# A minibinder against a KaiC-like domain

A histidine sat in the middle of the site, on a helix of the target, with an arginine, a lysine and several nonpolar side chains for neighbors. The target was a KaiC-like domain-containing protein from a Candidatus Aenigmatarchaeota archaeon, and the binder was a 74-residue minibinder. Every structure and outcome below was computed by a prediction model, and none was tested at the bench.

Target sequence: MDILHEGKNNLLIFLGTEDKYMPKIIEVLKSIDPKIKLCYVCVSTTYDDALSEFEFRGIKKKRLFFIDTLTSHYQKHRKTKTCMFVSSPANLNEIQDTMKKAIIEKGCKIVIFDSVSKLLTYTKPHSIIRLAHKIVIENTKTKTIFILLKSDNIPQEENKQLIKDLAMFADKVIDLDASLIL

Starting binder: MTLREIFQEAANRVEPGTRPSYVFKLYLESLADPNFDVENVEKSAIKKMLRKYKKLAAGSPKYVKLIDELIAAL

Co-folded model of the target and the binder:
């Protein structure tokens, strides 16, 4: 899947159910030029869990820099060179500022946001939509892949509104469930 | 005209509570956000998003015309 040769801006990816989620993310990560440094924003999982899964599936740690939004909300975290910790997944301004640091200081060219749907657990749809809109209209030399879930474990009407609004702003919308059914 | 002035003019020309009003208000909110650098805006990204919105609004000639004027002003 050559999702990055078209458009210079942000990409919206729909993931169907949560049980098909990780294999499709791995497929996307493997399709990206291995020399490109990636920033992975952890909202659905922790840094530790995401790193373990990626290494298990053959994604090299050196390609990745992480932003963990969950760990510091619940416990103290150890210092690491591969992850920056945000105080809470509800602090969208801190998330955005930390993304900018990862781009500038760690040389990340692609940001993968996993997931904007799970932010609904912590904040209102309009706040998430504003975050994504600011990211999309800001002049950066990076691309952002927003992962959206059609999960039963999140507010469904708010998630439908989130999907509808983000689809208006994305360069490209890919439904990964459809690509599983060839 | 500044980006804020362009989107404020567009917002003034649509009825409150409508979908176009929501879209233009979102731009105004983002452009006014203190955590956003208004001098570092990618106008080509905005034009691309407006063209996509124009396709979604194709059943409304009034909004299609307004969107075309917006794109031309950027």
């Amino acid at each position: 899947m050559d999702i990055l040769h078209e458009g210079k801006n942000n990409l919206l990816i729909f993931l169907g159910t949560e049980d098909k989620y990780m294999p499709k993310i791995i497929e996307v990560l493997k399709s990206i030029d291995p020399k490109i440094k990636l920033c992975y924003v952890c909202v659905s999982t922790t840094y530790d869990d995401a790193l373990s899964e990626f290494e298990f599936r053959g994604i090299k740690k050196k390609r990745l820099f992480f932003i963990d939004t969950l760990t510091s909300h619940y416990q103290k975290h150890r210092k690491t060179k591969t992850c920056m910790f945000v105080s809470s997944p509800a602090n969208l301004n801190e998330i955005q500022d930390t993304m900018k640091k990862a781009i500038i200081e760690k040389g990340c060219k692609i940001v993968i946001f996993d997931s904007v749907s799970k932010l609904l657990t912590y904040t209102k749809p309009h706040s998430i939509i504003r975050l994504a809109h600011k990211i999309v209209i800001e002049n950066t030399k990076t691309k952002t892949i927003f992962i959206l879930l059609k999960s039963d474990n999140i507010p469904q009407e708010e998630n439908k509104q989130l999907i509808k609004d983000l689809a208006m702003f994305a360069d490209k919308v890919i439904d990964l469930d459809a690509s599983l059914i060839l | 005209m500044t980006l804020r002035e362009i989107f404020q003019e567009a917002a003034n020309r649509v009825e409150p509570g409508t979908r176009p009003s929501y879209v233009f208000k979102l731009y105004l909110e983002s452009l006014a956000d203190p955590n956003f650098d208004v001098e570092n805006v990618e106008k080509s990204a905005i034009k691309k998003m407006l063209r996509k919105y124009k396709k979604l609004a194709a059943g409304s000639p009034k909004y299609v015309k307004l969107i075309d004027e917006l794109i031309a002003a950027l």

That histidine was the target's H133. In the starting model, the binder's helix 2 lay across it, reaching from D165 and M168 to R130. The following loop passed over K134 and I137, and helix 3 ran back toward F169 and D171. Each step mutated the baseline, meaning the best design up to that point, and was compared with it. All mutations were in the binder.

## Step 1: Y27→L, D33→L and K48→Y

Together, Y27→L, D33→L and K48→Y gave a large predicted gain in affinity. In helix 2, L27 rested against the target's H133, as the tyrosine had. In the loop, L33 gave up the aspartate's salt bridges to the target's R130 and K134 and only grazed K134. In helix 3, Y48 replaced a salt bridge to the target's D171 with a hydrogen bond and leaned on the target's K8.

The binder also shifted, bringing its P20 against M168 and its V23 against D165. With so much moving at once, no single mutation could take the credit. All three entered the baseline.

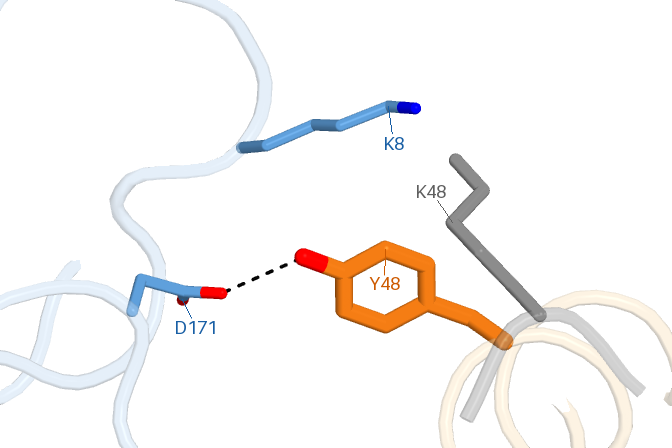
K48→Y near the target's K8 and D171, with the old binder laid onto the new pose; close-ups show the old side chain in gray, the new one in orange and target residues in blue. Dashes in these pictures mark polar contacts in a single prediction; the discussion ignores those that don't recur across predictions.

## Step 2: L26→Y

Predicted affinity was much lower with L26→Y. Both side chains, projecting from helix 2, lay against the target's H126, I129 and R130, so the contacts did not explain the loss. Possibly a rigid ring with a polar tip fitted this surface less well than leucine did. L26 stayed.

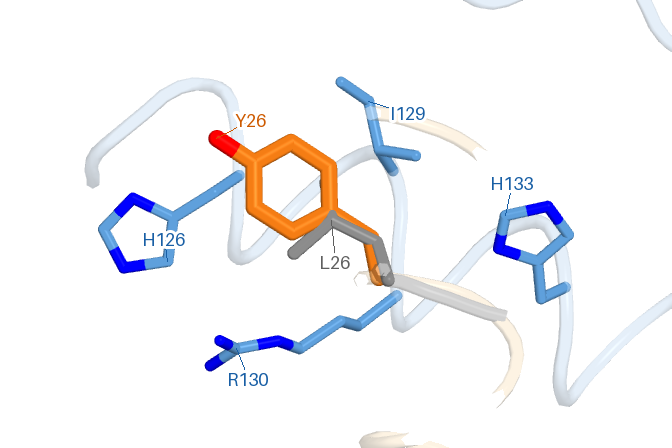
L26→Y with the target's H126, I129, R130 and H133.

## Step 3: P20→A

P20→A left predicted affinity about the same. The proline in helix 2 had sat against the target's M168, which alanine scarcely reached. That contact apparently contributed little, and the baseline kept its proline.

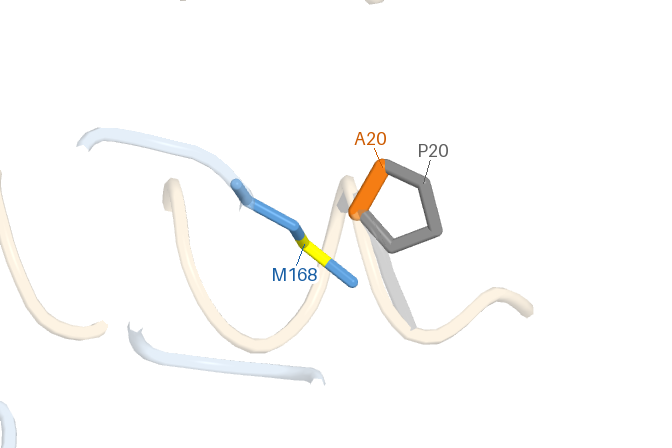
P20→A beside the target's M168.

## Step 4: S30→A

With S30→A, predicted affinity was higher. The helix 2 serine had only brushed the target's R130 and K134, whereas alanine settled against both, and the binder's L33 also closed in on K134. Arginine and lysine have long hydrocarbon stems beneath their charged tips, which probably suited a methyl group better than a hydroxyl. Alanine's preference for helices may also have helped. A30 joined the baseline.

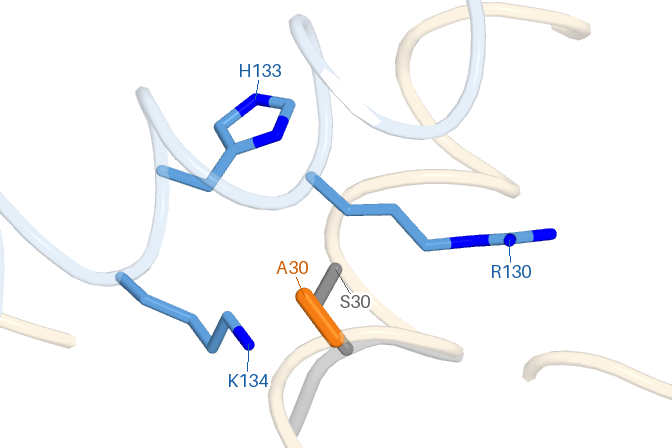
S30→A among the target's R130, H133 and K134.

## Step 5: L56→I

There was no clear predicted change from L56→I. Either isomer, at this helix 3 position, touched the target's M168, whose flexible side chain could presumably adapt to both shapes. The baseline retained L56.

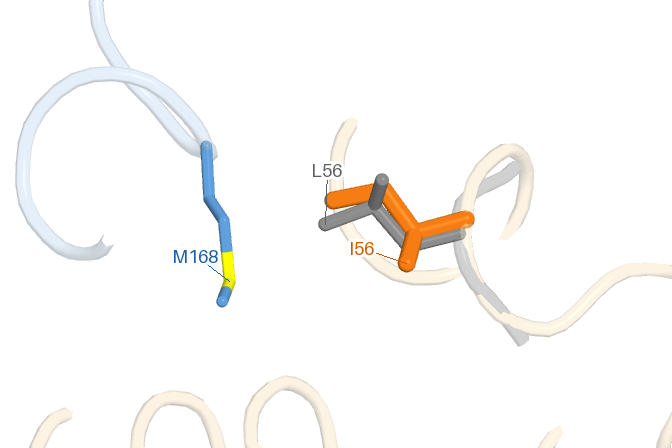
L56→I next to the target's M168.

## Step 6: V23→L

V23→L brought a predicted loss. Valine in helix 2 had nestled against the target's D165, M168 and F169. Leucine kept D165 and M168 but exchanged F169 for I129, while the binder's M49 moved off H133 toward I137. The longer side chain seemed to disturb the surrounding fit, and it was not kept.

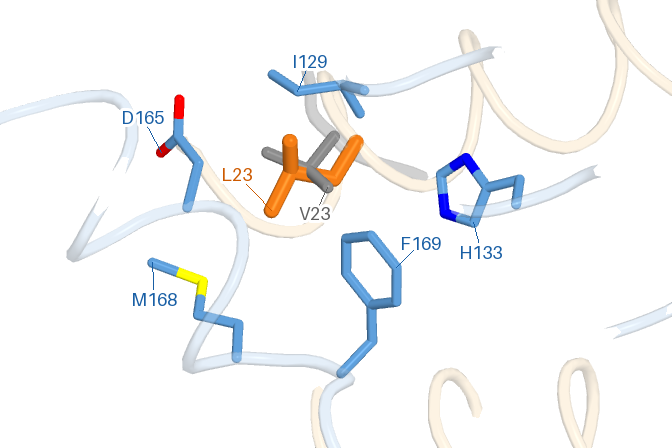
V23→L with the target's I129, H133, D165, M168 and F169.

## Step 7: L33→D

L33→D, a return to the starting residue, raised predicted affinity. Leucine in the loop had offered the target's K134 only nonpolar contact. Aspartate stayed against that lysine and added a salt bridge, the likely source of the gain. This suggested that step 1 had improved despite D33→L, although position 30 had changed in between. D33 was carried forward.

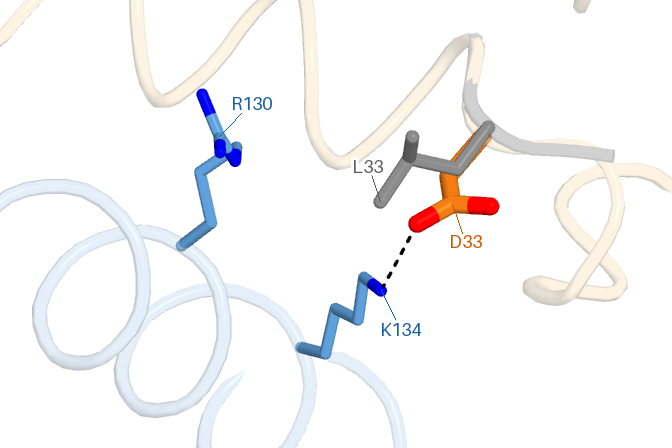
L33→D near the target's R130 and K134.

## Step 8: L27→V

A large predicted loss followed L27→V. Leucine had reached from helix 2 to the target's H133, and the shorter valine hardly met it. Farther along the helix, the binder's R19 lost its salt bridge to D165, and P20 and V23 slipped off M168 and D165 respectively. Leucine's reach may therefore have helped seat the whole helix. L27 remained.

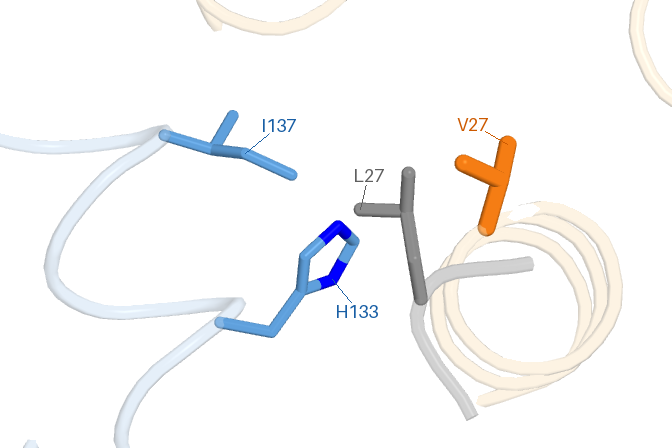
L27→V facing the target's H133 and I137.

## Step 9: R19→K, L27→M and K52→Q

Predicted affinity fell steeply when R19→K, L27→M and K52→Q were combined. In helix 2, K19 lay against the target's M168, abandoning arginine's contact with Q161 and salt bridge with D165, even though the charge was unchanged. M27 kept H133 and extended to I137. In helix 3, Q52 still touched the target's F169 but no longer bonded to its backbone, and the salt bridge to D171 became a hydrogen bond.

The binder's P20 and V23 lost contacts too. The loss could not be assigned to any one mutation, and none was kept.

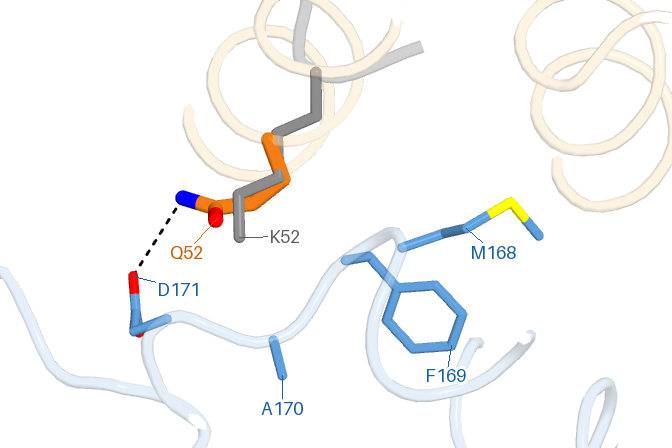
K52→Q with the target's M168, F169, A170 and D171.

## Step 10: R19→M

On its own, R19→M lowered predicted affinity. Like the lysine in step 9, methionine rested on the target's M168 and left Q161 and D165, while the binder's P20 came away from M168. Arginine's broad, charged tip appeared to pair with D165 in a way that nonpolar contact could not replace. The baseline kept R19.

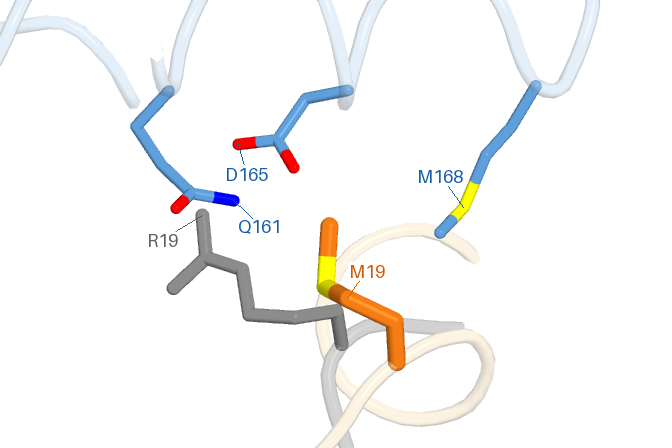
R19→M near the target's Q161, D165 and M168.

## Step 11: L27→F, D33→P and Y53→E

The combination of L27→F, D33→P and Y53→E produced a large predicted loss. The model could not place this binder reliably, so its new contacts were unknown. In the baseline, L27 had touched the target's H133, D33 had paired with K134, and Y53 in helix 3 had hydrogen-bonded to H133 while lying against F169.

Phenylalanine added bulk, proline removed a charge and constrained the loop, and glutamate replaced an aromatic ring with an acid. Any of these might have been responsible, and all were discarded.

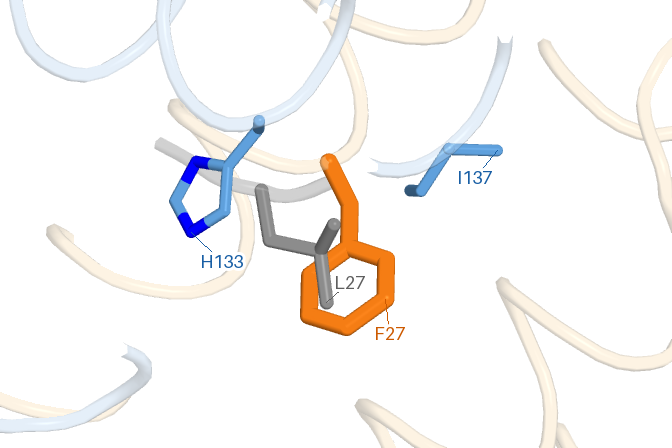
L27→F beside the target's H133 and I137, with the variant laid onto the earlier design's pose.

## Step 12: K52→M

Predicted affinity held about level with K52→M. Methionine gave up lysine's salt bridge to the target's D171 and its hydrogen bond to the F169 backbone, and lay against M168 and F169. Either the polar bonds were worth little or the added nonpolar contact made up for them. K52 stayed in the baseline.

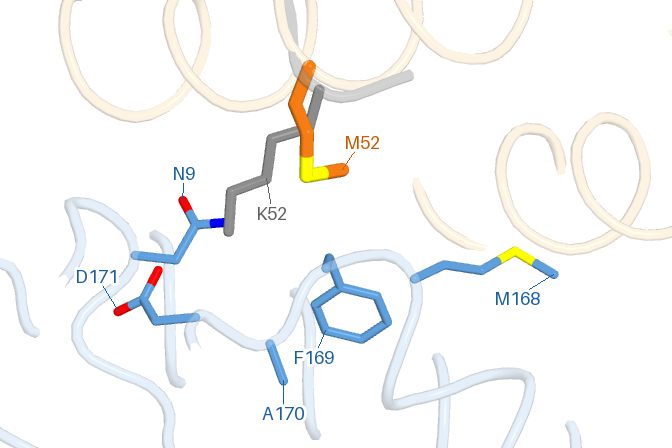
K52→M with the target's N9, M168, F169, A170 and D171.

## Step 13: L56→Y

L56→Y made predicted affinity much lower. Tyrosine kept the contact with the target's M168 and added A167, but on helix 2 the binder's P20 left M168 and V23 left D165 and F169. The binder's R19 ended up near the target's K164, another positive charge. Since isoleucine had been tolerated, the ring was probably too bulky to fit without displacing the binder. It was not adopted.

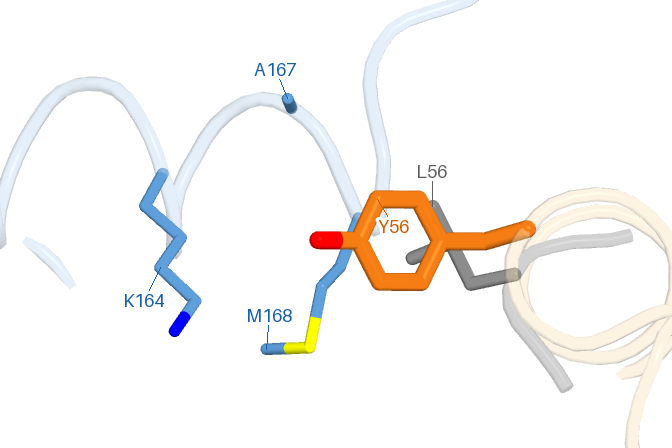
L56→Y near the target's K164, A167 and M168, with the old binder laid onto the new pose.

## Step 14: P20→L

For P20→L, the model returned a large predicted loss. Unlike proline, which touched the target's M168, leucine found no lasting partner. The binder's V23 also lost D165 and F169, and its L26 lost H126. Alanine had barely reached M168 without a penalty, so the likelier problem was a larger side chain unseating helix 2. P20 was retained.

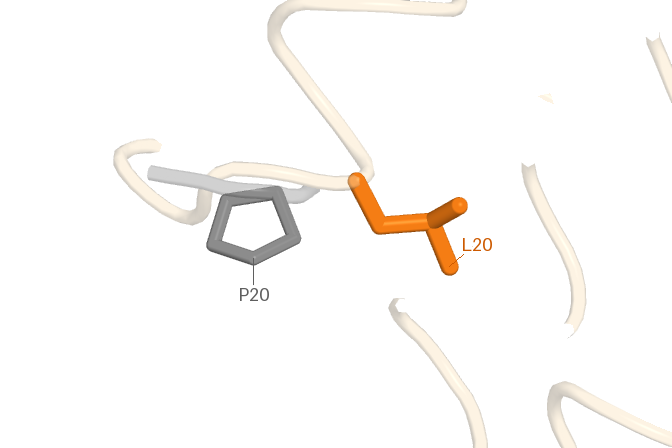
P20→L, with the old binder laid onto the new pose and no target residue near enough to draw.

## Step 15: E29→D

E29→D made little difference to predicted affinity. The helix 2 glutamate had formed a salt bridge with the target's R130, which the shorter aspartate only skimmed. That bridge seemed dispensable, perhaps because water competed for both charges. The baseline was unchanged.

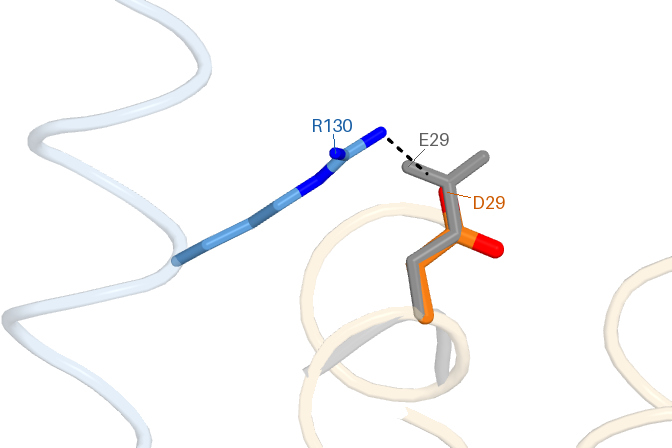
E29→D beside the target's R130.

## Step 16: R19→S, A45→Y and K52→M

Predicted affinity was lower with R19→S, A45→Y and K52→M together. S19 made a hydrogen bond to the target's D165 in place of the salt bridge and no longer reached Q161. In helix 3, Y45 left alanine's partner I137 to bond with the target's T140, and the binder's E42 lost its own hydrogen bond to that threonine. M52 kept contact with F169 but none of lysine's polar bonds.

K52→M had been neutral alone, which pointed toward the other mutations without separating them. None was carried forward.

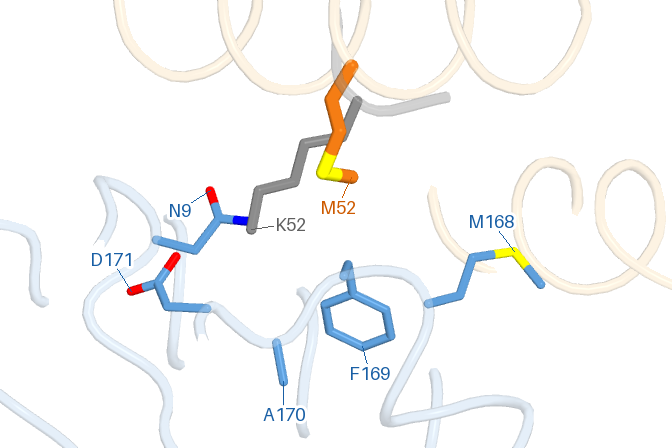
K52→M among the target's N9, M168, F169, A170 and D171.

## Step 17: K52→Y

K52→Y gave neither a clear predicted gain nor a clear loss. Tyrosine spread over the target's N9, M168 and F169 and hydrogen-bonded to the M168 backbone, replacing lysine's bonds to F169 and D171. Meanwhile, the binder's Y48 let go of D171 and its L56 left M168. As with methionine, the exchanges appeared to balance, and K52 stayed.

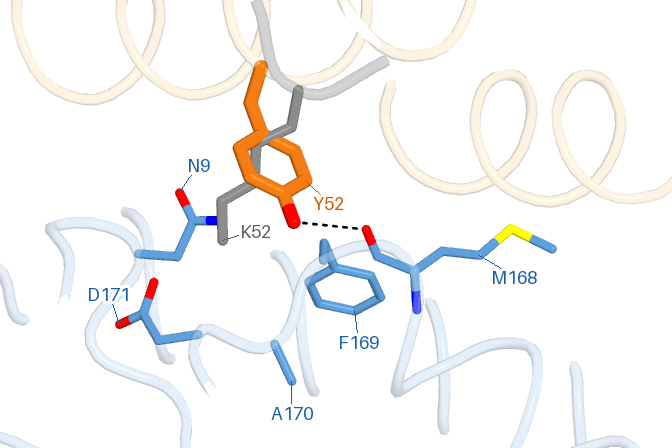
K52→Y with the target's N9, M168, F169, A170 and D171.

## The final design

The best design was the baseline reached in step 7, which differed from the start by Y27→L, S30→A and K48→Y. Its predicted affinity was much higher than the starting binder's, and its interface was modelled with confidence.

Final binder: MTLREIFQEAANRVEPGTRPSYVFKLLLEALADPNFDVENVEKSAIKYMLRKYKKLAAGSPKYVKLIDELIAAL

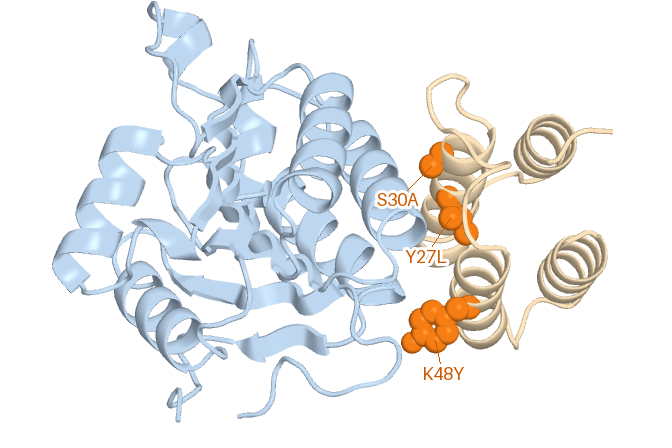
The whole final complex, with the target in pale blue, the binder in pale orange and the side chains that differ from the start as orange spheres.

## What this target wanted from a binder

The predictions favored closely sized nonpolar side chains along helix 2: valine at 23 against the target's M168 and F169, leucine at 26 against I129, leucine at 27 reaching H133, and alanine at 30 against R130 and K134. On either side of that strip they favored arginine at 19, paired with D165, and aspartate at 33, paired with K134.

Near M168, proline or alanine served at binder position 20, and leucine or isoleucine at 56. Positions 29 and 52 could lose their salt bridges with little predicted cost. The binder's F36, Y48, M49 and Y53 also lined the interface, but none was tested alone.

The predictions mainly argued against extra bulk at 20, 23, 26 and 56, a shorter side chain at 27, and nonpolar replacements at 19 and 33. A larger residue that reached a new partner often did so at the expense of contacts its neighbors already held.